# Designing an antibody Fv against a Bacillaceae gamma-glutamylcyclotransferase family protein

Target sequence: MKNTFKVFVYGTLLVDESNHHVAKPYLHSVEPGIVKGFLYTVGPYPALLADPNGMEIKGEWFTVDAVGLKRMDELEGYHENRDQNYYERIIINDCYSNAEGFVYVFKEEQVAGLDLIECGSWRDYRNNK

Starting Fv, numbered sequentially along each chain: VH: EVQLQQSGAELVKPGASVKLSCTASGFTDKYFQIHWVKQRPEQGLEWIGRINIHTGNTKYDPKFQGKATITADTSSNSAYLQLSSLTSEDTAVYYCSRDTKQRGLLYWGQGTLVTVSA VL: DIQMTQSPSSLSASLGGKVTITCKASQDIDDLLAWYQHKPGKGPRLLIHYASSLQPGIPSRFSGSGSGRDYSFSISNLEPEDIATYYCLQYLSSPTFGGGTKLEIK

Every structure and every effect on binding described here comes from computation, not experiment.

## Light CDR3 and heavy CDR1

The first design substitutes S to R at light position 93, where serine only grazes target D83. This is predicted to help binding, and the design becomes the parent for further substitutions. Arginine hydrogen-bonds to the backbone of target N81, so its reach may help, although contacts also shift around heavy Q102.

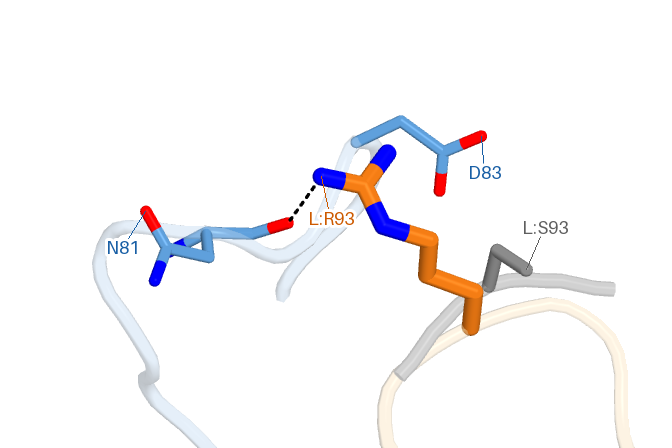
S to R at light position 93, with the old side chain gray, the new one orange, and target N81 and D83 blue. Here and below, any dashes link polar atoms that lie close in one sampled model; only those that persist from model to model count as bonds in the text.

Heavy K30 pairs backbone to backbone with target V42 and forms a salt bridge with target D115. With K to L at this position, predicted binding goes down, so lysine stays. Leucine keeps the backbone bond and rests against target L114, which apparently cannot make up for the lost charge pair.

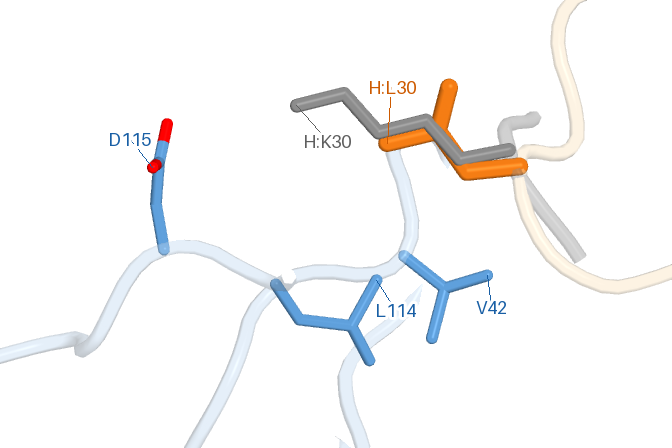
K to L at heavy position 30, beside target V42, L114 and D115.

## Around light Y50 and heavy Y31

The next design combines D to W at light position 31 with Y to R at light position 50. The aspartate brushes target K70, while the tyrosine hydrogen-bonds to target K70 and E74. Predicted affinity falls sharply, and both substitutions are dropped. The complex cannot be modelled reliably, so contacts offer no explanation.

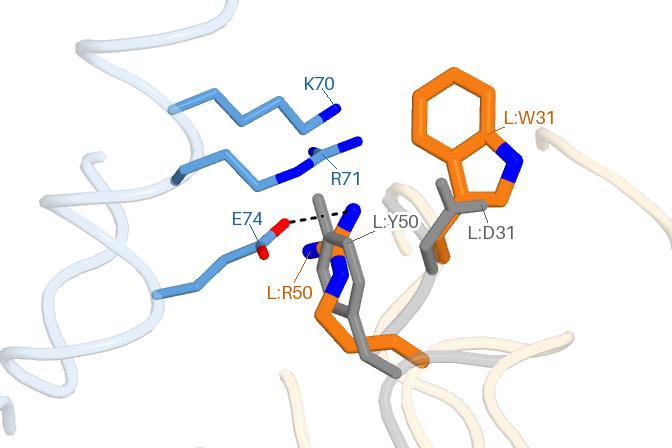
D to W at light position 31 and Y to R at light position 50, near target K70, R71 and E74.

Y to D at heavy position 31 comes with L to R at light position 92. The tyrosine lies against target Y86, F106 and Q110, and the leucine against target H79 and N81. Relative to the parent, the pair greatly weakens the predicted association and is discarded. No dependable pose emerges; lost aromatic packing is a possible cause, but either substitution could be responsible.

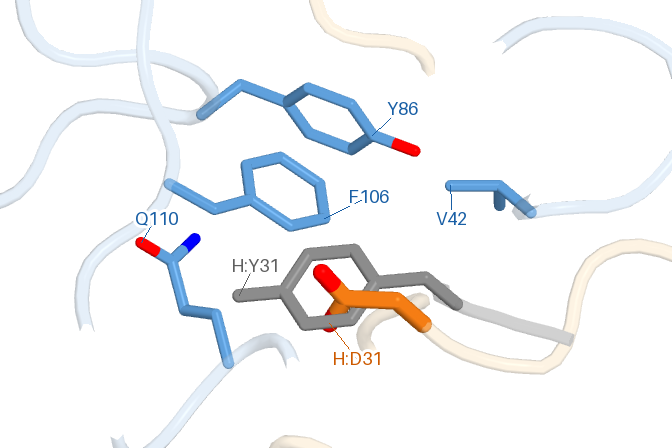
Y to D at heavy position 31, overlaid on the parent's pose with target Y86, F106 and Q110.

Another design makes three substitutions: Y to F at heavy position 31, T to N at heavy position 55, and Y to R at light position 50. Heavy Y31 hydrogen-bonds to target Y86 and Q110, heavy T55 skims target E109 and Q110, and light Y50 bonds to target K70 and E74. Together they undermine the modelled interaction, and the parent stands. Arginine forms a salt bridge with target E74 and asparagine remains marginal, while phenylalanine loses both hydrogen bonds and the contact with target F106. Those losses may outweigh the new bridge.

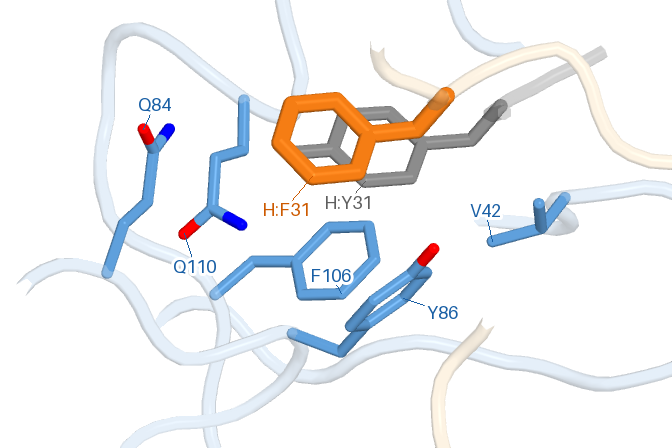
Y to F at heavy position 31, beside target Y86, F106 and Q110.

## Heavy CDR2 and light CDR3

I to P at heavy position 53 is paired with Y to D at light position 91. The isoleucine has no lasting target contact, and the tyrosine hydrogen-bonds to target R82 through its backbone. The pair is predicted to help binding and gives the new parent. Proline makes no steady contact either, but aspartate forms a salt bridge with target R82, making charge pairing the likelier explanation.

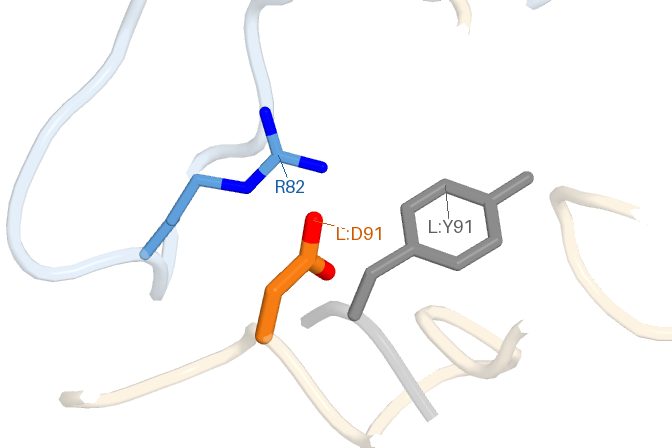
Y to D at light position 91, beside target R82.

## Heavy CDR1 and the light-chain loops

The next substitutions are K to G at heavy position 30 and Y to W at both heavy position 31 and light position 50. Heavy K30 touches target V42, L114 and D115; heavy Y31 touches target Y86, F106 and Q110; light Y50 touches target E74. Predicted binding goes down steeply, and none is kept. Glycine retains only the backbone bond. The tryptophans still pack, but the hydrogen bonds to target Q110 and E74 disappear, so the cost may reflect several lost polar contacts.

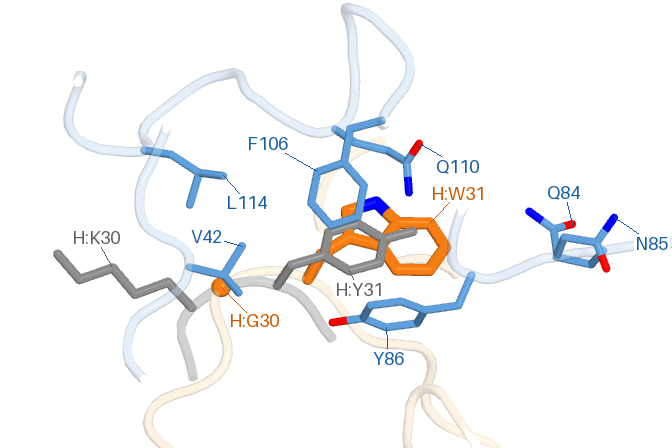
K to G at heavy position 30 and Y to W at heavy position 31, near target V42, Y86, F106, Q110 and L114.

D to Y at heavy position 29 joins L to R at light position 32 and L to I at light position 92. The aspartate sits against target P44, and the leucines between them contact target H79, N81, R82 and D83. Computed affinity is far lower, so the parent remains. The pose is too uncertain to interpret, though a new arginine near target R82 could be repelled.

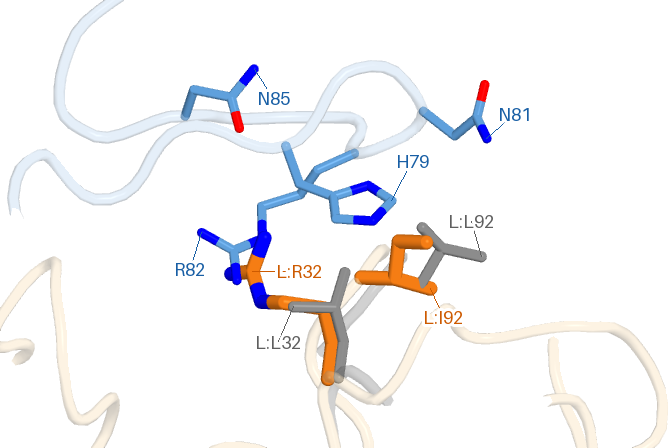
L to R at light position 32 and L to I at light position 92, overlaid on the parent's pose with target H79, N81 and R82.

## The CDR3 loops

Light R93 now bonds to the backbone of target N81 and leans on target D83. Relative to the parent, reverting R to S at this position leaves the predicted association about the same, and arginine is retained. Serine hardly reaches target D83, so arginine's contacts seem dispensable in this parent despite their earlier benefit.

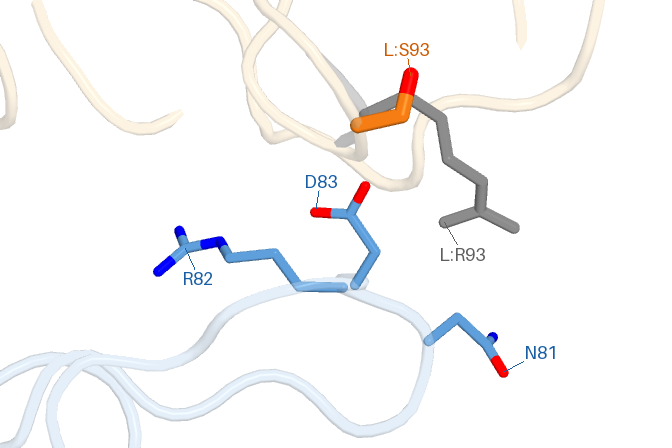
R to S at light position 93, beside target N81, R82 and D83.

R to Y at light position 93 replaces that same partner of target N81 and D83. The substitution undermines the modelled interaction and is set aside. Tyrosine contacts target D83, but light L92 loses its packing against target R82. Since serine is tolerated, the bulky ring is a likelier cause than the missing charge.

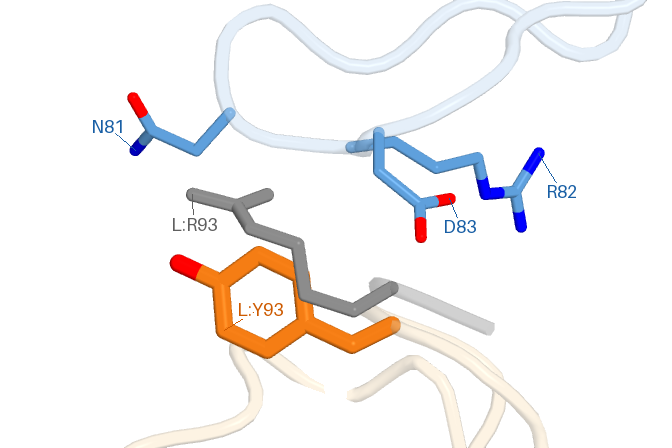
R to Y at light position 93, beside target N81, R82 and D83.

In the heavy chain, T to S at position 100 accompanies K to V at position 101. The threonine grazes target Y86, while the lysine forms a salt bridge with target E76 and lies along target Y86 and Y87. The pair is predicted neither to help nor to hurt binding and is not adopted. Serine remains marginal. Valine packs against target Y45, E76, Y86 and Y87, perhaps offsetting the lost bridge.

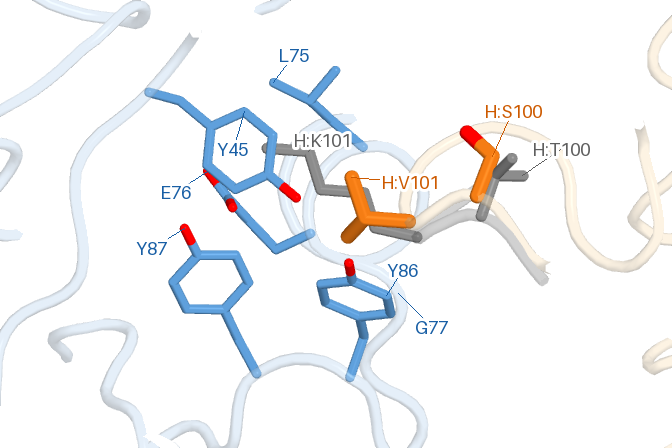
T to S at heavy position 100 and K to V at heavy position 101, near target Y45, E76, Y86 and Y87.

Light D91, the salt-bridge partner of target R82, is next reverted alone. With D to Y at position 91, predicted binding goes down sharply, so aspartate stays. Tyrosine offers target R82 only a backbone hydrogen bond. Because heavy P53 is still present, this isolates the value of the aspartate, most likely its charge.

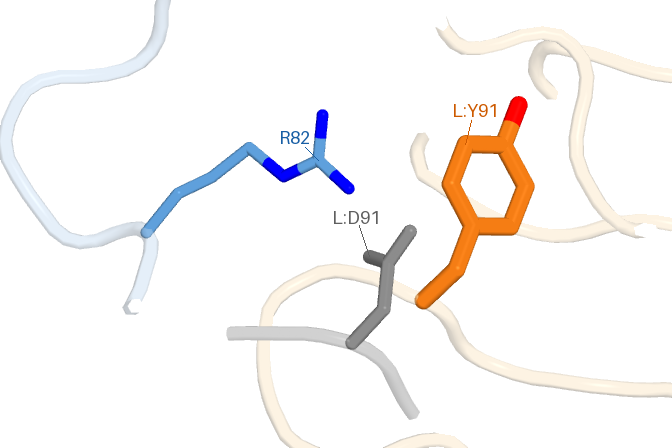
D to Y at light position 91, beside target R82.

K to M at heavy position 101 replaces the lysine contacting target E76, Y86 and Y87. Predicted affinity falls, and lysine is kept. Methionine packs against target Y45, E76 and Y86 but misses Y87. The valine design also lacks the salt bridge, so shape may explain the difference, although that design carries heavy S100 too.

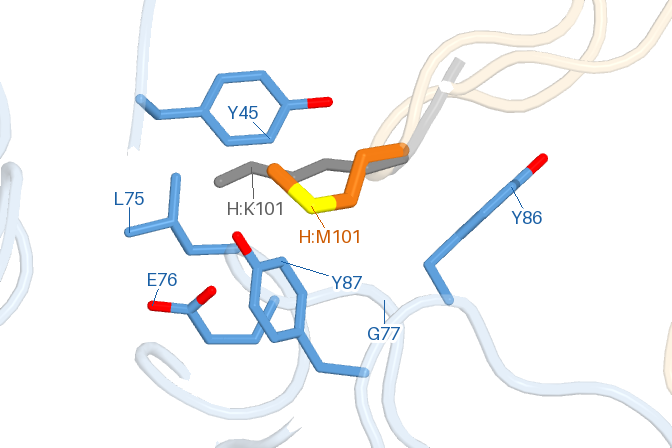
K to M at heavy position 101, beside target Y45, E76, Y86 and Y87.

## Heavy CDR1

Heavy Y31 rests on target Y86, F106 and Q110. Relative to the parent, Y to K at this position weakens the predicted association and is not kept. Lysine reaches the same residues but loses the hydrogen bond to target Q110, as phenylalanine and tryptophan do. This suggests that the tyrosine hydroxyl matters.

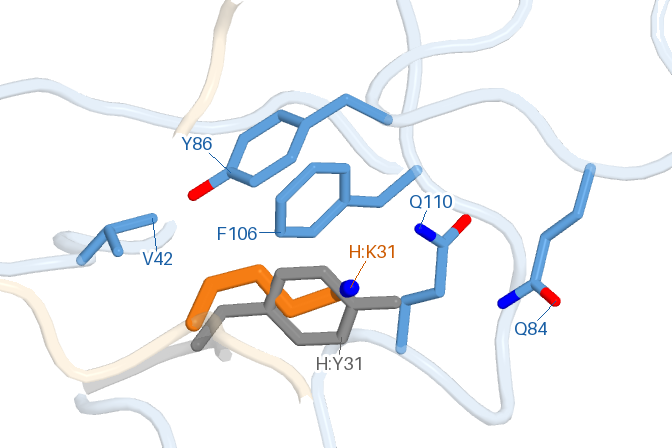
Y to K at heavy position 31, beside target Y86, F106 and Q110.

K to R at heavy position 30 changes the residue touching target V42, L114 and D115. The modelled interaction is essentially undisturbed, and the parent keeps lysine. Arginine preserves both the backbone bond and the salt bridge, so either positive side chain appears to serve.

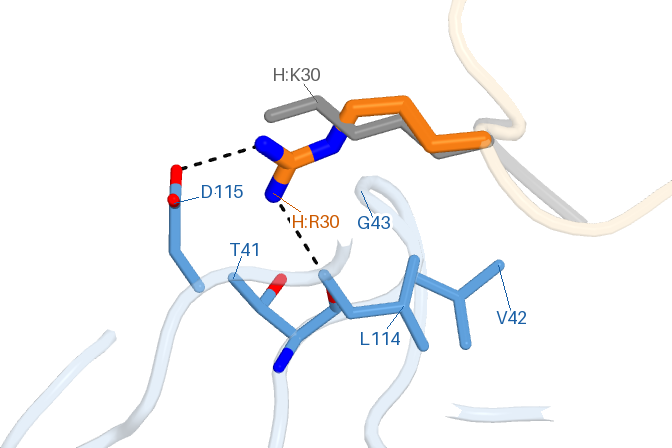
K to R at heavy position 30, beside target V42, L114 and D115.

## Heavy CDR2 with light CDR1 and CDR3

One design combines H to N at heavy position 54, D to E at light position 31, and L to K at light position 92. The histidine skims target A112 and G113, the aspartate has no stable contact, and the leucine touches target N81, R82 and D83. The combination is predicted to help binding and becomes the parent. Asparagine packs against target A112 and hydrogen-bonds to its backbone, glutamate remains unengaged, and lysine keeps the contacts with target N81 and D83. The asparagine bond is a plausible contributor, but its effect is not isolated.

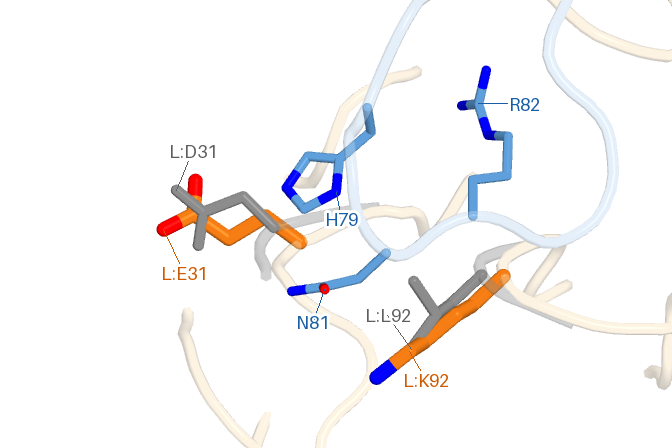
D to E at light position 31 and L to K at light position 92, near target H79, N81 and R82.

N to H at heavy position 54, K to L at light position 92, and R to S at light position 93 are then made together. In the parent, these residues bond to target A112, pack against target N81, and form a salt bridge with target D83, respectively. Predicted binding goes down, and the parent stands. Leucine matches lysine's contacts, whereas histidine and serine barely reach their partners, so the lost hydrogen bond and salt bridge may share the blame.

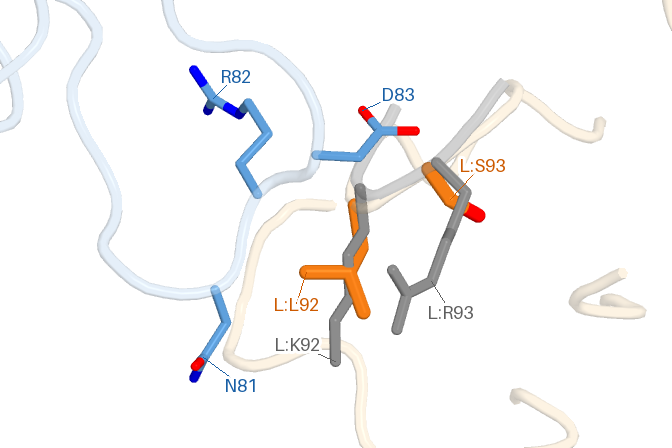
K to L at light position 92 and R to S at light position 93, beside target N81, R82 and D83.

## The whole interface

The best design carries heavy P53 and N54 with light E31, D91, K92 and R93, and is predicted to bind far better than the starting Fv.

Its sequence: VH: EVQLQQSGAELVKPGASVKLSCTASGFTDKYFQIHWVKQRPEQGLEWIGRINPNTGNTKYDPKFQGKATITADTSSNSAYLQLSSLTSEDTAVYYCSRDTKQRGLLYWGQGTLVTVSA VL: DIQMTQSPSSLSASLGGKVTITCKASQDIDELLAWYQHKPGKGPRLLIHYASSLQPGIPSRFSGSGSGRDYSFSISNLEPEDIATYYCLQDKRSPTFGGGTKLEIK

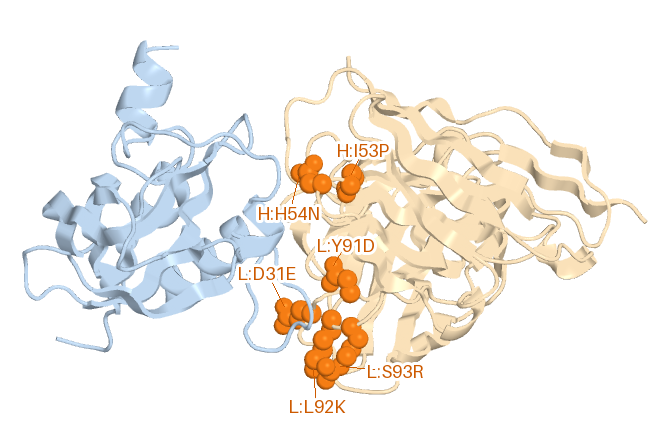
The final complex, with the target pale blue, the binder pale orange, and side chains that differ from the start as orange spheres.

The predictions most clearly favor aspartate at light 91, facing target R82. They also favor lysine or arginine at heavy 30, facing target D115, and tyrosine at heavy 31, which both packs against target Y86 and F106 and hydrogen-bonds to target Q110. Heavy 101 appears to need a good fit against target Y86 and Y87 more than a charge.

Support for asparagine at heavy 54, beside target A112, and tyrosine at light 50, beside target E74, comes only from combined substitutions. Arginine at light 93 helps in one parent and is dispensable in another.

The predictions disfavor tyrosine at light 91 or 93, methionine at heavy 101, loss of the positive charge at heavy 30, and replacements of heavy Y31 that give up its side-chain hydrogen bond.